Client: My target is a bacterial sulfurtransferase of the TusA family: MSGSIKPNFFLDISSDFCPMTFVKTKLQLQKMASGEILEVKLSEGEPLESVPENVELDGHKIISIKPNGNDSRVLIKKA

The starting nanobody is: QVQLQESGGGLVQPGGSLRLSCAASGTDLSTKGNGWYRQAPGKERELVASIYSKGRLYYAESVEGRFTISRDNVKNTLYLQMNSLKPEDTAMYYCRDFSYASWGQGTQVTVSS

Backbone model:
Amino acid sequence: MSGSIKPNFFLDISSDFCPMTFVKTKLQLQKMASGEILEVKLSEGEPLESVPENVELDGHKIISIKPNGNDSRVLIKKA
Amino acid sequence: QVQLQESGGGLVQPGGSLRLSCAASGTDLSTKGNGWYRQAPGKERELVASIYSKGRLYYAESVEGRFTISRDNVKNTLYLQMNSLKPEDTAMYYCRDFSYASWGQGTQVTVSS
């Protein structure tokens, strides 16, 4: 079994507001191949409520969500 | 002021079950996303399960099929039903309203034979 998951791409949207938080995340995911991992840094509050939900509605998989100071780190596997 | 009180942890054998509770005051859990995090010794804190404001559920892969998150909006209380517990589930468990920046004391879950 493999150990840690290393992301292929990184996206920092911690300074963005709705709808740009999800728009930027969606655009990055569209550039990726199936199975690749995106790490997203997003602020607590509305982005943490909406971005993971919308990413899953688009069919991608949330691997983990880990708090990081005033932000969270979300790992997304491209469907 | 927002207060979240975790309870229900304890020592349990592998394969056992526990139900965690998170009583909230100063916030309405039904209007926002909220969830359960855990931190095992030597590891980063991670989100284990959550309920989003539109009712969608999230589970970490390691607990899917074994854990069930639920919320009682009348009691303003978040629950985590943990079944088929494994030693790897040993951790301090925390509940959180996603708009709330502070962490509580947590409740310890220990799975040991």

How does it sit?

Consultant: Every structure here, like every gain, loss or neutral effect, is a computational estimate rather than a measurement. Numbering runs sequentially along each chain, without an antibody scheme.

The binder's framework lies against a target strand. Binder Y37, R45 and W103 surround target P67, binder L47 forms a backbone hydrogen bond with target I65, and binder E44 forms a salt bridge with target K66.

In CDR2, Y52, K54 and R56 meet an acidic target helix around E53, while Y58 rests on target I62. In CDR3, F98 covers target L48 and E49, R96 pairs with target E44, and D97 sits near the like-charged target E49.

Client: What happens with Y52W and R56H in CDR2?

Consultant: This design is predicted to bind worse. Y52 originally lies against target E49, P52 and E53, and R56 against target E53 and L57. The variant has no reliable pose, so contacts cannot explain the loss.

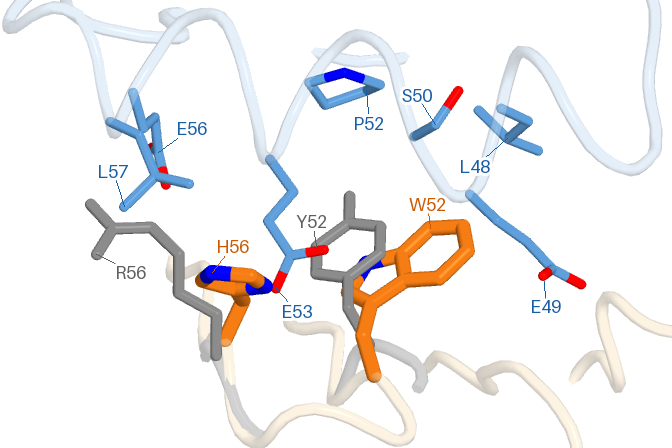
Y52W and R56H are overlaid on the earlier pose near target E49, P52, E53 and L57, with old side chains gray, new ones orange and target residues blue. Dashes in these pictures mark polar contacts in a single prediction; some don't hold up in repeat predictions, and the text doesn't count them.

Client: And K32H in CDR1, with Y58N?

Consultant: The pair is expected to reduce affinity. Beforehand, K32 grazes target E49 and Y58 covers target I62. Losing that ring may cost hydrophobic contact, but the new placement is uncertain.

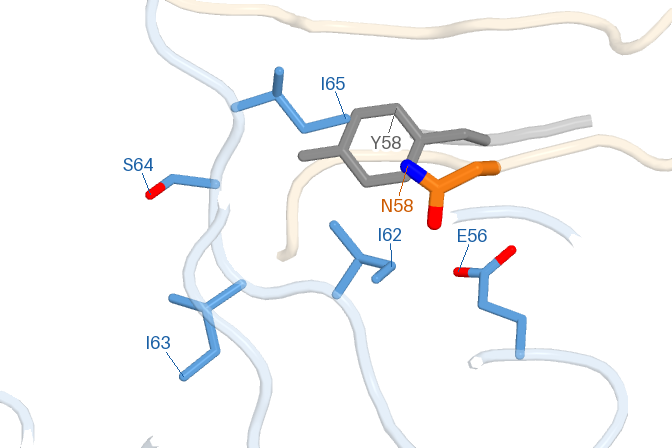
Y58N is shown near target E56 and I62.

Client: How about L57V and Y58L in CDR2, with F98L in CDR3?

Consultant: Predicted binding is about the same, so the start remains the parent sequence. Binder position 57 skims target E56 either way. L58 keeps target I62 and adds P52 and E56, while L98 loosens against target L48 and E49. A gain and a loss may cancel.

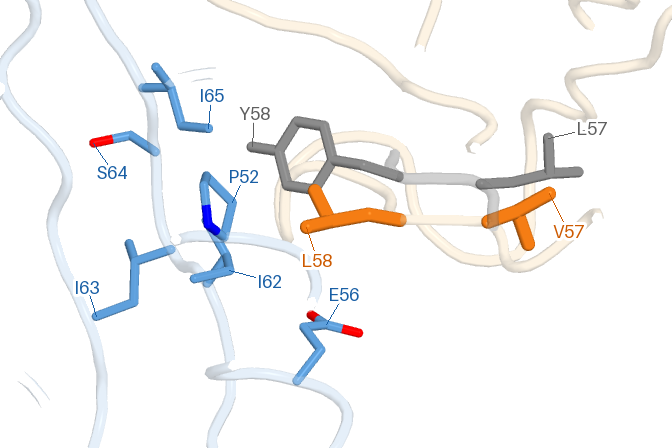
Y58L and L57V appear with target P52, E56 and I62.

Client: What about Y52W with S99R in CDR3?

Consultant: Together they are predicted to boost binding, and both enter the parent sequence. W52 retains target P52 and E53, trades E49 for I65, and hydrogen-bonds to E56. Its larger ring offers both a broad surface and an NH donor. R99 only brushes target G45, E46 and E49, where serine brushed G45, though its charge may suit that acidic patch. Neither mutation can take sole credit.

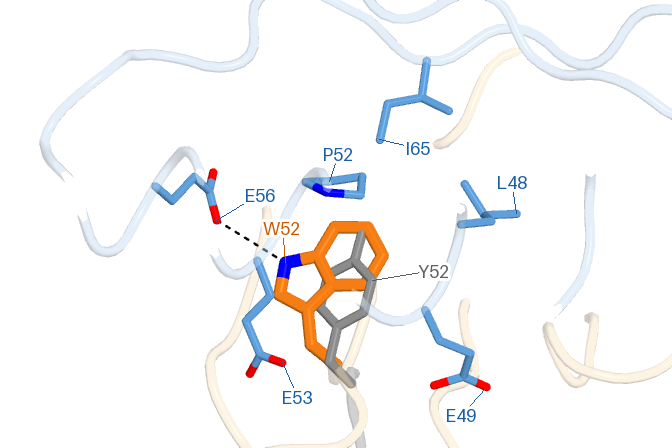
Y52W is shown among target P52, E53, E56 and I65.

Client: What does G33S in CDR1 do alone?

Consultant: It is expected to enhance affinity and is carried forward. Serine keeps glycine's backbone hydrogen bond to target E49, adds one to that residue's backbone, and nestles against it. Binder R99 now forms a salt bridge with target E49 and leans on target E46. These gains apparently outweigh a lost hydrogen bond from binder K54 to target N54.

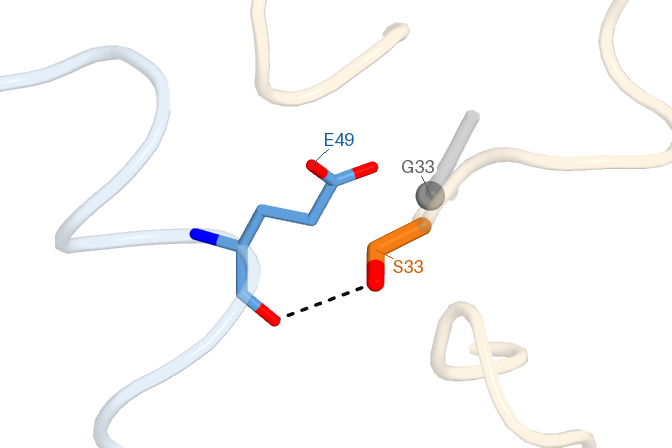
G33S is shown beside target E49.

Client: And Y58E with F98Y?

Consultant: That design is far less likely to bind, by the model. The old rings cover target I62, L48 and E49, and no dependable new pose emerges. Both replacements add polarity, and target E56 might repel E58, but that is conjecture.

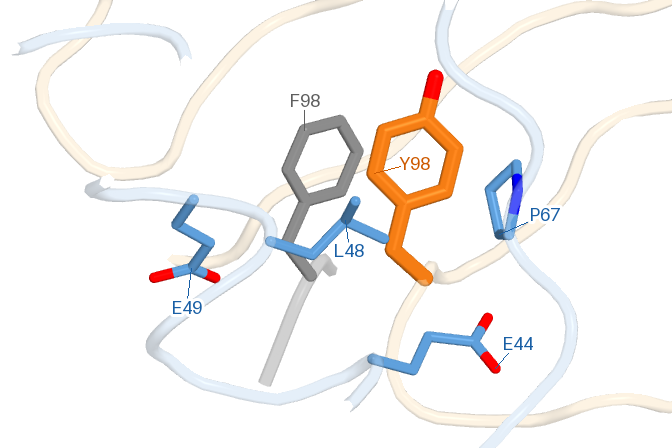
F98Y appears near target E44, L48, E49 and P67.

Client: What about S53N in CDR2, with F98L?

Consultant: They are predicted to diminish binding. N53 loses serine's hydrogen bond to target E53, and L98 holds target L48 but lets go of E49. A new salt bridge between binder E64 and target K61 does not seem to compensate.

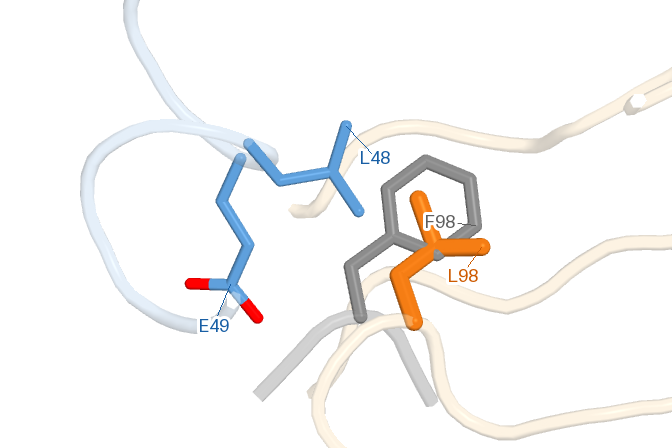
F98L is shown with target L48 and E49.

Client: How do K54S and Y58F fare?

Consultant: Expected affinity is essentially unchanged, and the parent sequence stays. F58 still rests on target I62, suggesting the hydroxyl is dispensable. S54 hydrogen-bonds to target E53 without lysine's packing, while binder S33 and S53 each lose a hydrogen bond.

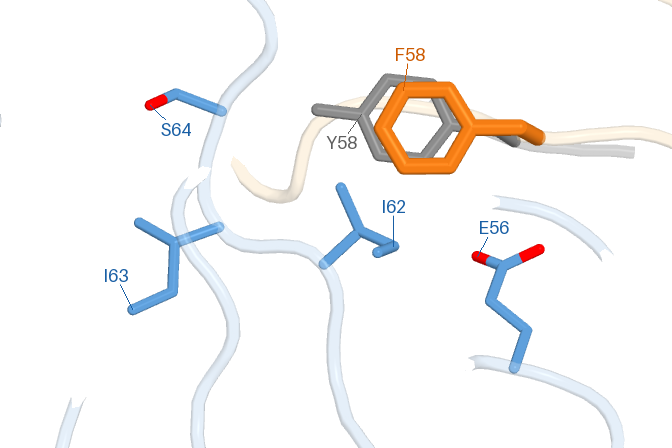
Y58F appears beside target E56 and I62.

Client: And T31I in CDR1, with Y58I?

Consultant: This design is predicted to bind much worse. T31 has no lasting contact to lose, whereas Y58 lies on target I62. The variant cannot be placed reliably, leaving the cause open.

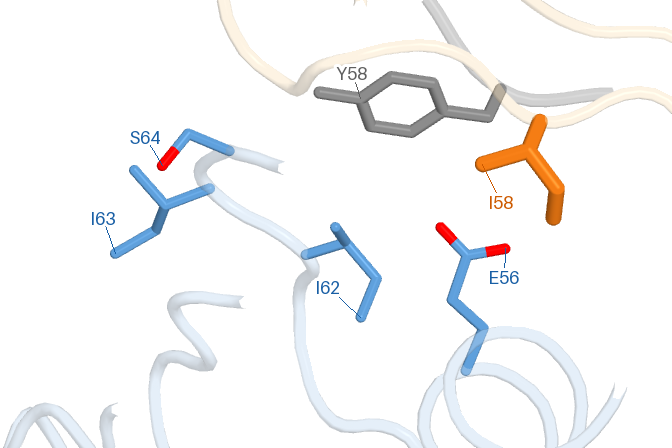
Y58I is shown near target E56, I62, I63 and S64.

Client: What about K32H with F98Q?

Consultant: By the model, the nanobody is less likely to bind. H32 grazes target E49 just as lysine does. Q98 keeps target L48 but loses E49, and binder R99 slips off target E46. The missing aromatic ring is a plausible cause.

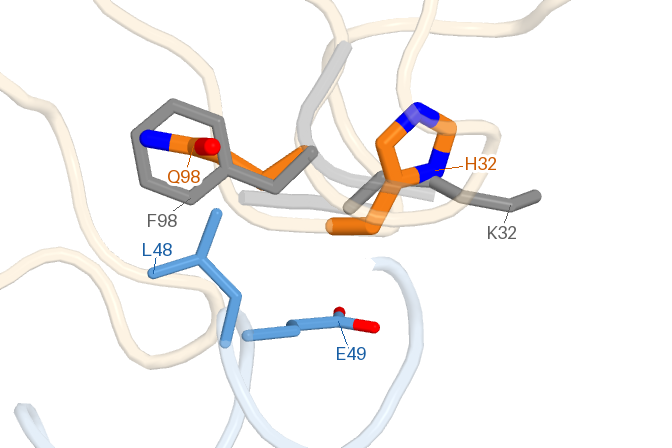
F98Q and K32H appear with target L48 and E49.

Client: What does R56N do by itself?

Consultant: It is expected to reduce affinity sharply. The long arginine reaches target L57, whereas asparagine scarcely meets target E53 and E56. Binder R99 also leaves target E46. Here the shorter side chain seems to surrender a contact without establishing another.

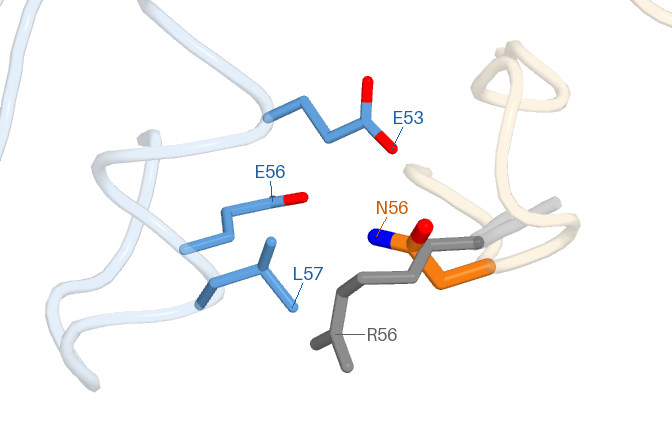
R56N is shown near target E53, E56 and L57.

Client: And K32H, S53K and R56N together?

Consultant: This design is predicted to bind better and becomes the parent sequence. N56 gives up target L57 but now hydrogen-bonds to target E53 through both backbone and side chain. H32 settles against target E49, and binder K54 regains its bond to target N54. K53 loses serine's bond to target E53, though it brings positive charge near the acidic helix. Since R56N alone is harmful, its effect appears to depend on the accompanying mutations.

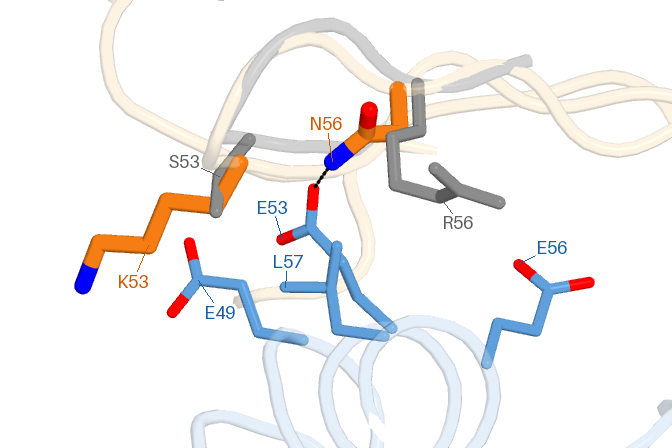
R56N and S53K appear with target E49, E53, E56 and L57.

Client: How about T31S, Y58N and R99A?

Consultant: They are predicted to diminish binding greatly. A99 cannot keep arginine's salt bridge to target E49. N58 exchanges target I62 for E56, and binder N56 loses its bonds to target E53. Binder position 31 remains peripheral, so the other mutations look more responsible.

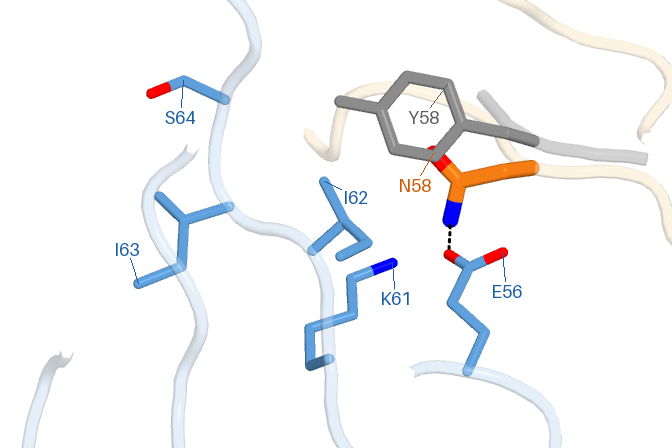
Y58N is shown with target E56, K61 and I62.

Client: What about F98I alone?

Consultant: It is predicted to bind worse. F98 covers target L48 and E49 and makes a backbone hydrogen bond with target G45, while isoleucine merely skims target E44 and L48. Binder W52 gains packing nearby, but binder H32 loses its own. The flat ring probably fits better than a branched chain.

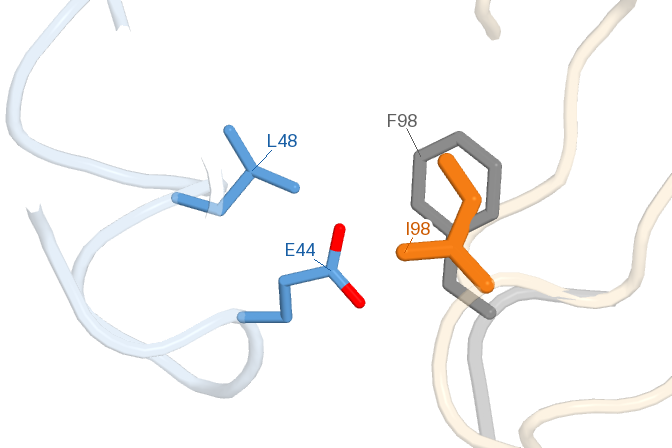
F98I appears near target E44 and L48, with the old binder overlaid on the new pose.

Client: And K54R, Y58N and F98E?

Consultant: The combination is expected to reduce affinity substantially. R54 trades target N54 for L57, N58 leaves target I62 for E56, and binder W52 loses target I65. E98 still meets target L48 and E49, but loses the bond to G45 and puts negative charge beside a glutamate, which is probably unfavorable.

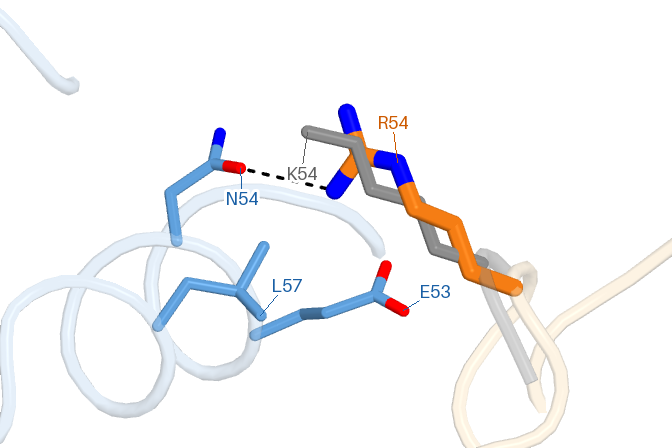
K54R is shown beside target E53, N54 and L57.

Client: What about T31S with K54R?

Consultant: The design is about as likely to bind, by the model, so neither mutation is kept. S31 loses a faint contact with target E49. R54 preserves lysine's contacts and adds a salt bridge to target E53, with no evident net benefit.

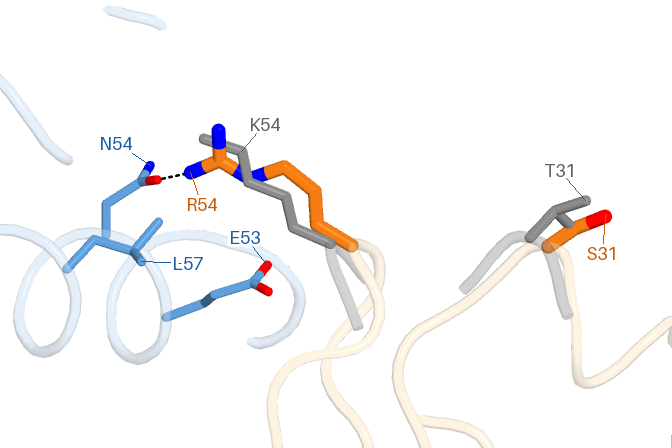
K54R and T31S are shown with target E53, N54 and L57.

Client: Which design comes out best overall?

Consultant: The one carrying K32H, G33S, Y52W, S53K, R56N and S99R. It is predicted to bind far better than the start, with a confidently modelled interface: QVQLQESGGGLVQPGGSLRLSCAASGTDLSTHSNGWYRQAPGKERELVASIWKKGNLYYAESVEGRFTISRDNVKNTLYLQMNSLKPEDTAMYYCRDFRYASWGQGTQVTVSS

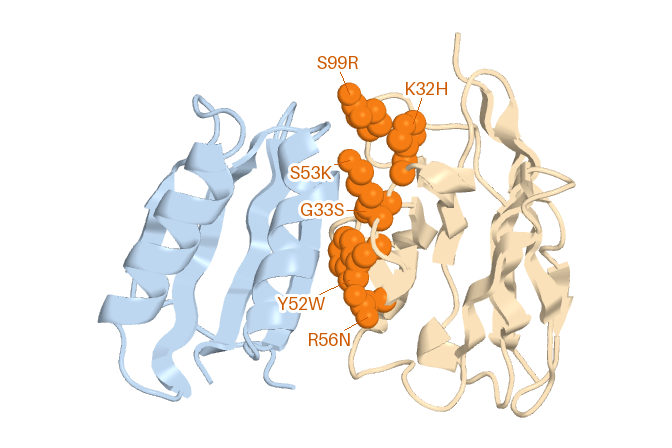
The whole final complex shows the target in pale blue and the binder in pale orange, with side chains that differ from the start as orange spheres.

Client: So what does this target want from a binder?

Consultant: The predictions favor a framework lying along target I65 to P67, held by binder Y37, E44, R45, L47 and W103, although no mutation probes those positions. Around the target's acidic E49 and E53, they favor hydrogen-bond donors and positive charge: binder S33, R99, lysine or arginine at 54, and N56 when accompanied by H32 and K53.

They also favor rings over the hydrophobic spots: binder W52 on target P52 and I65, F98 on target L48, and Y58 on target I62. Phenylalanine or leucine appears tolerable at binder position 58, whereas designs with asparagine, glutamate or isoleucine there fare worse, always alongside other mutations. The predictions argue against replacing binder F98, introducing R56N alone, or adding acidic side chains to this already acidic interface.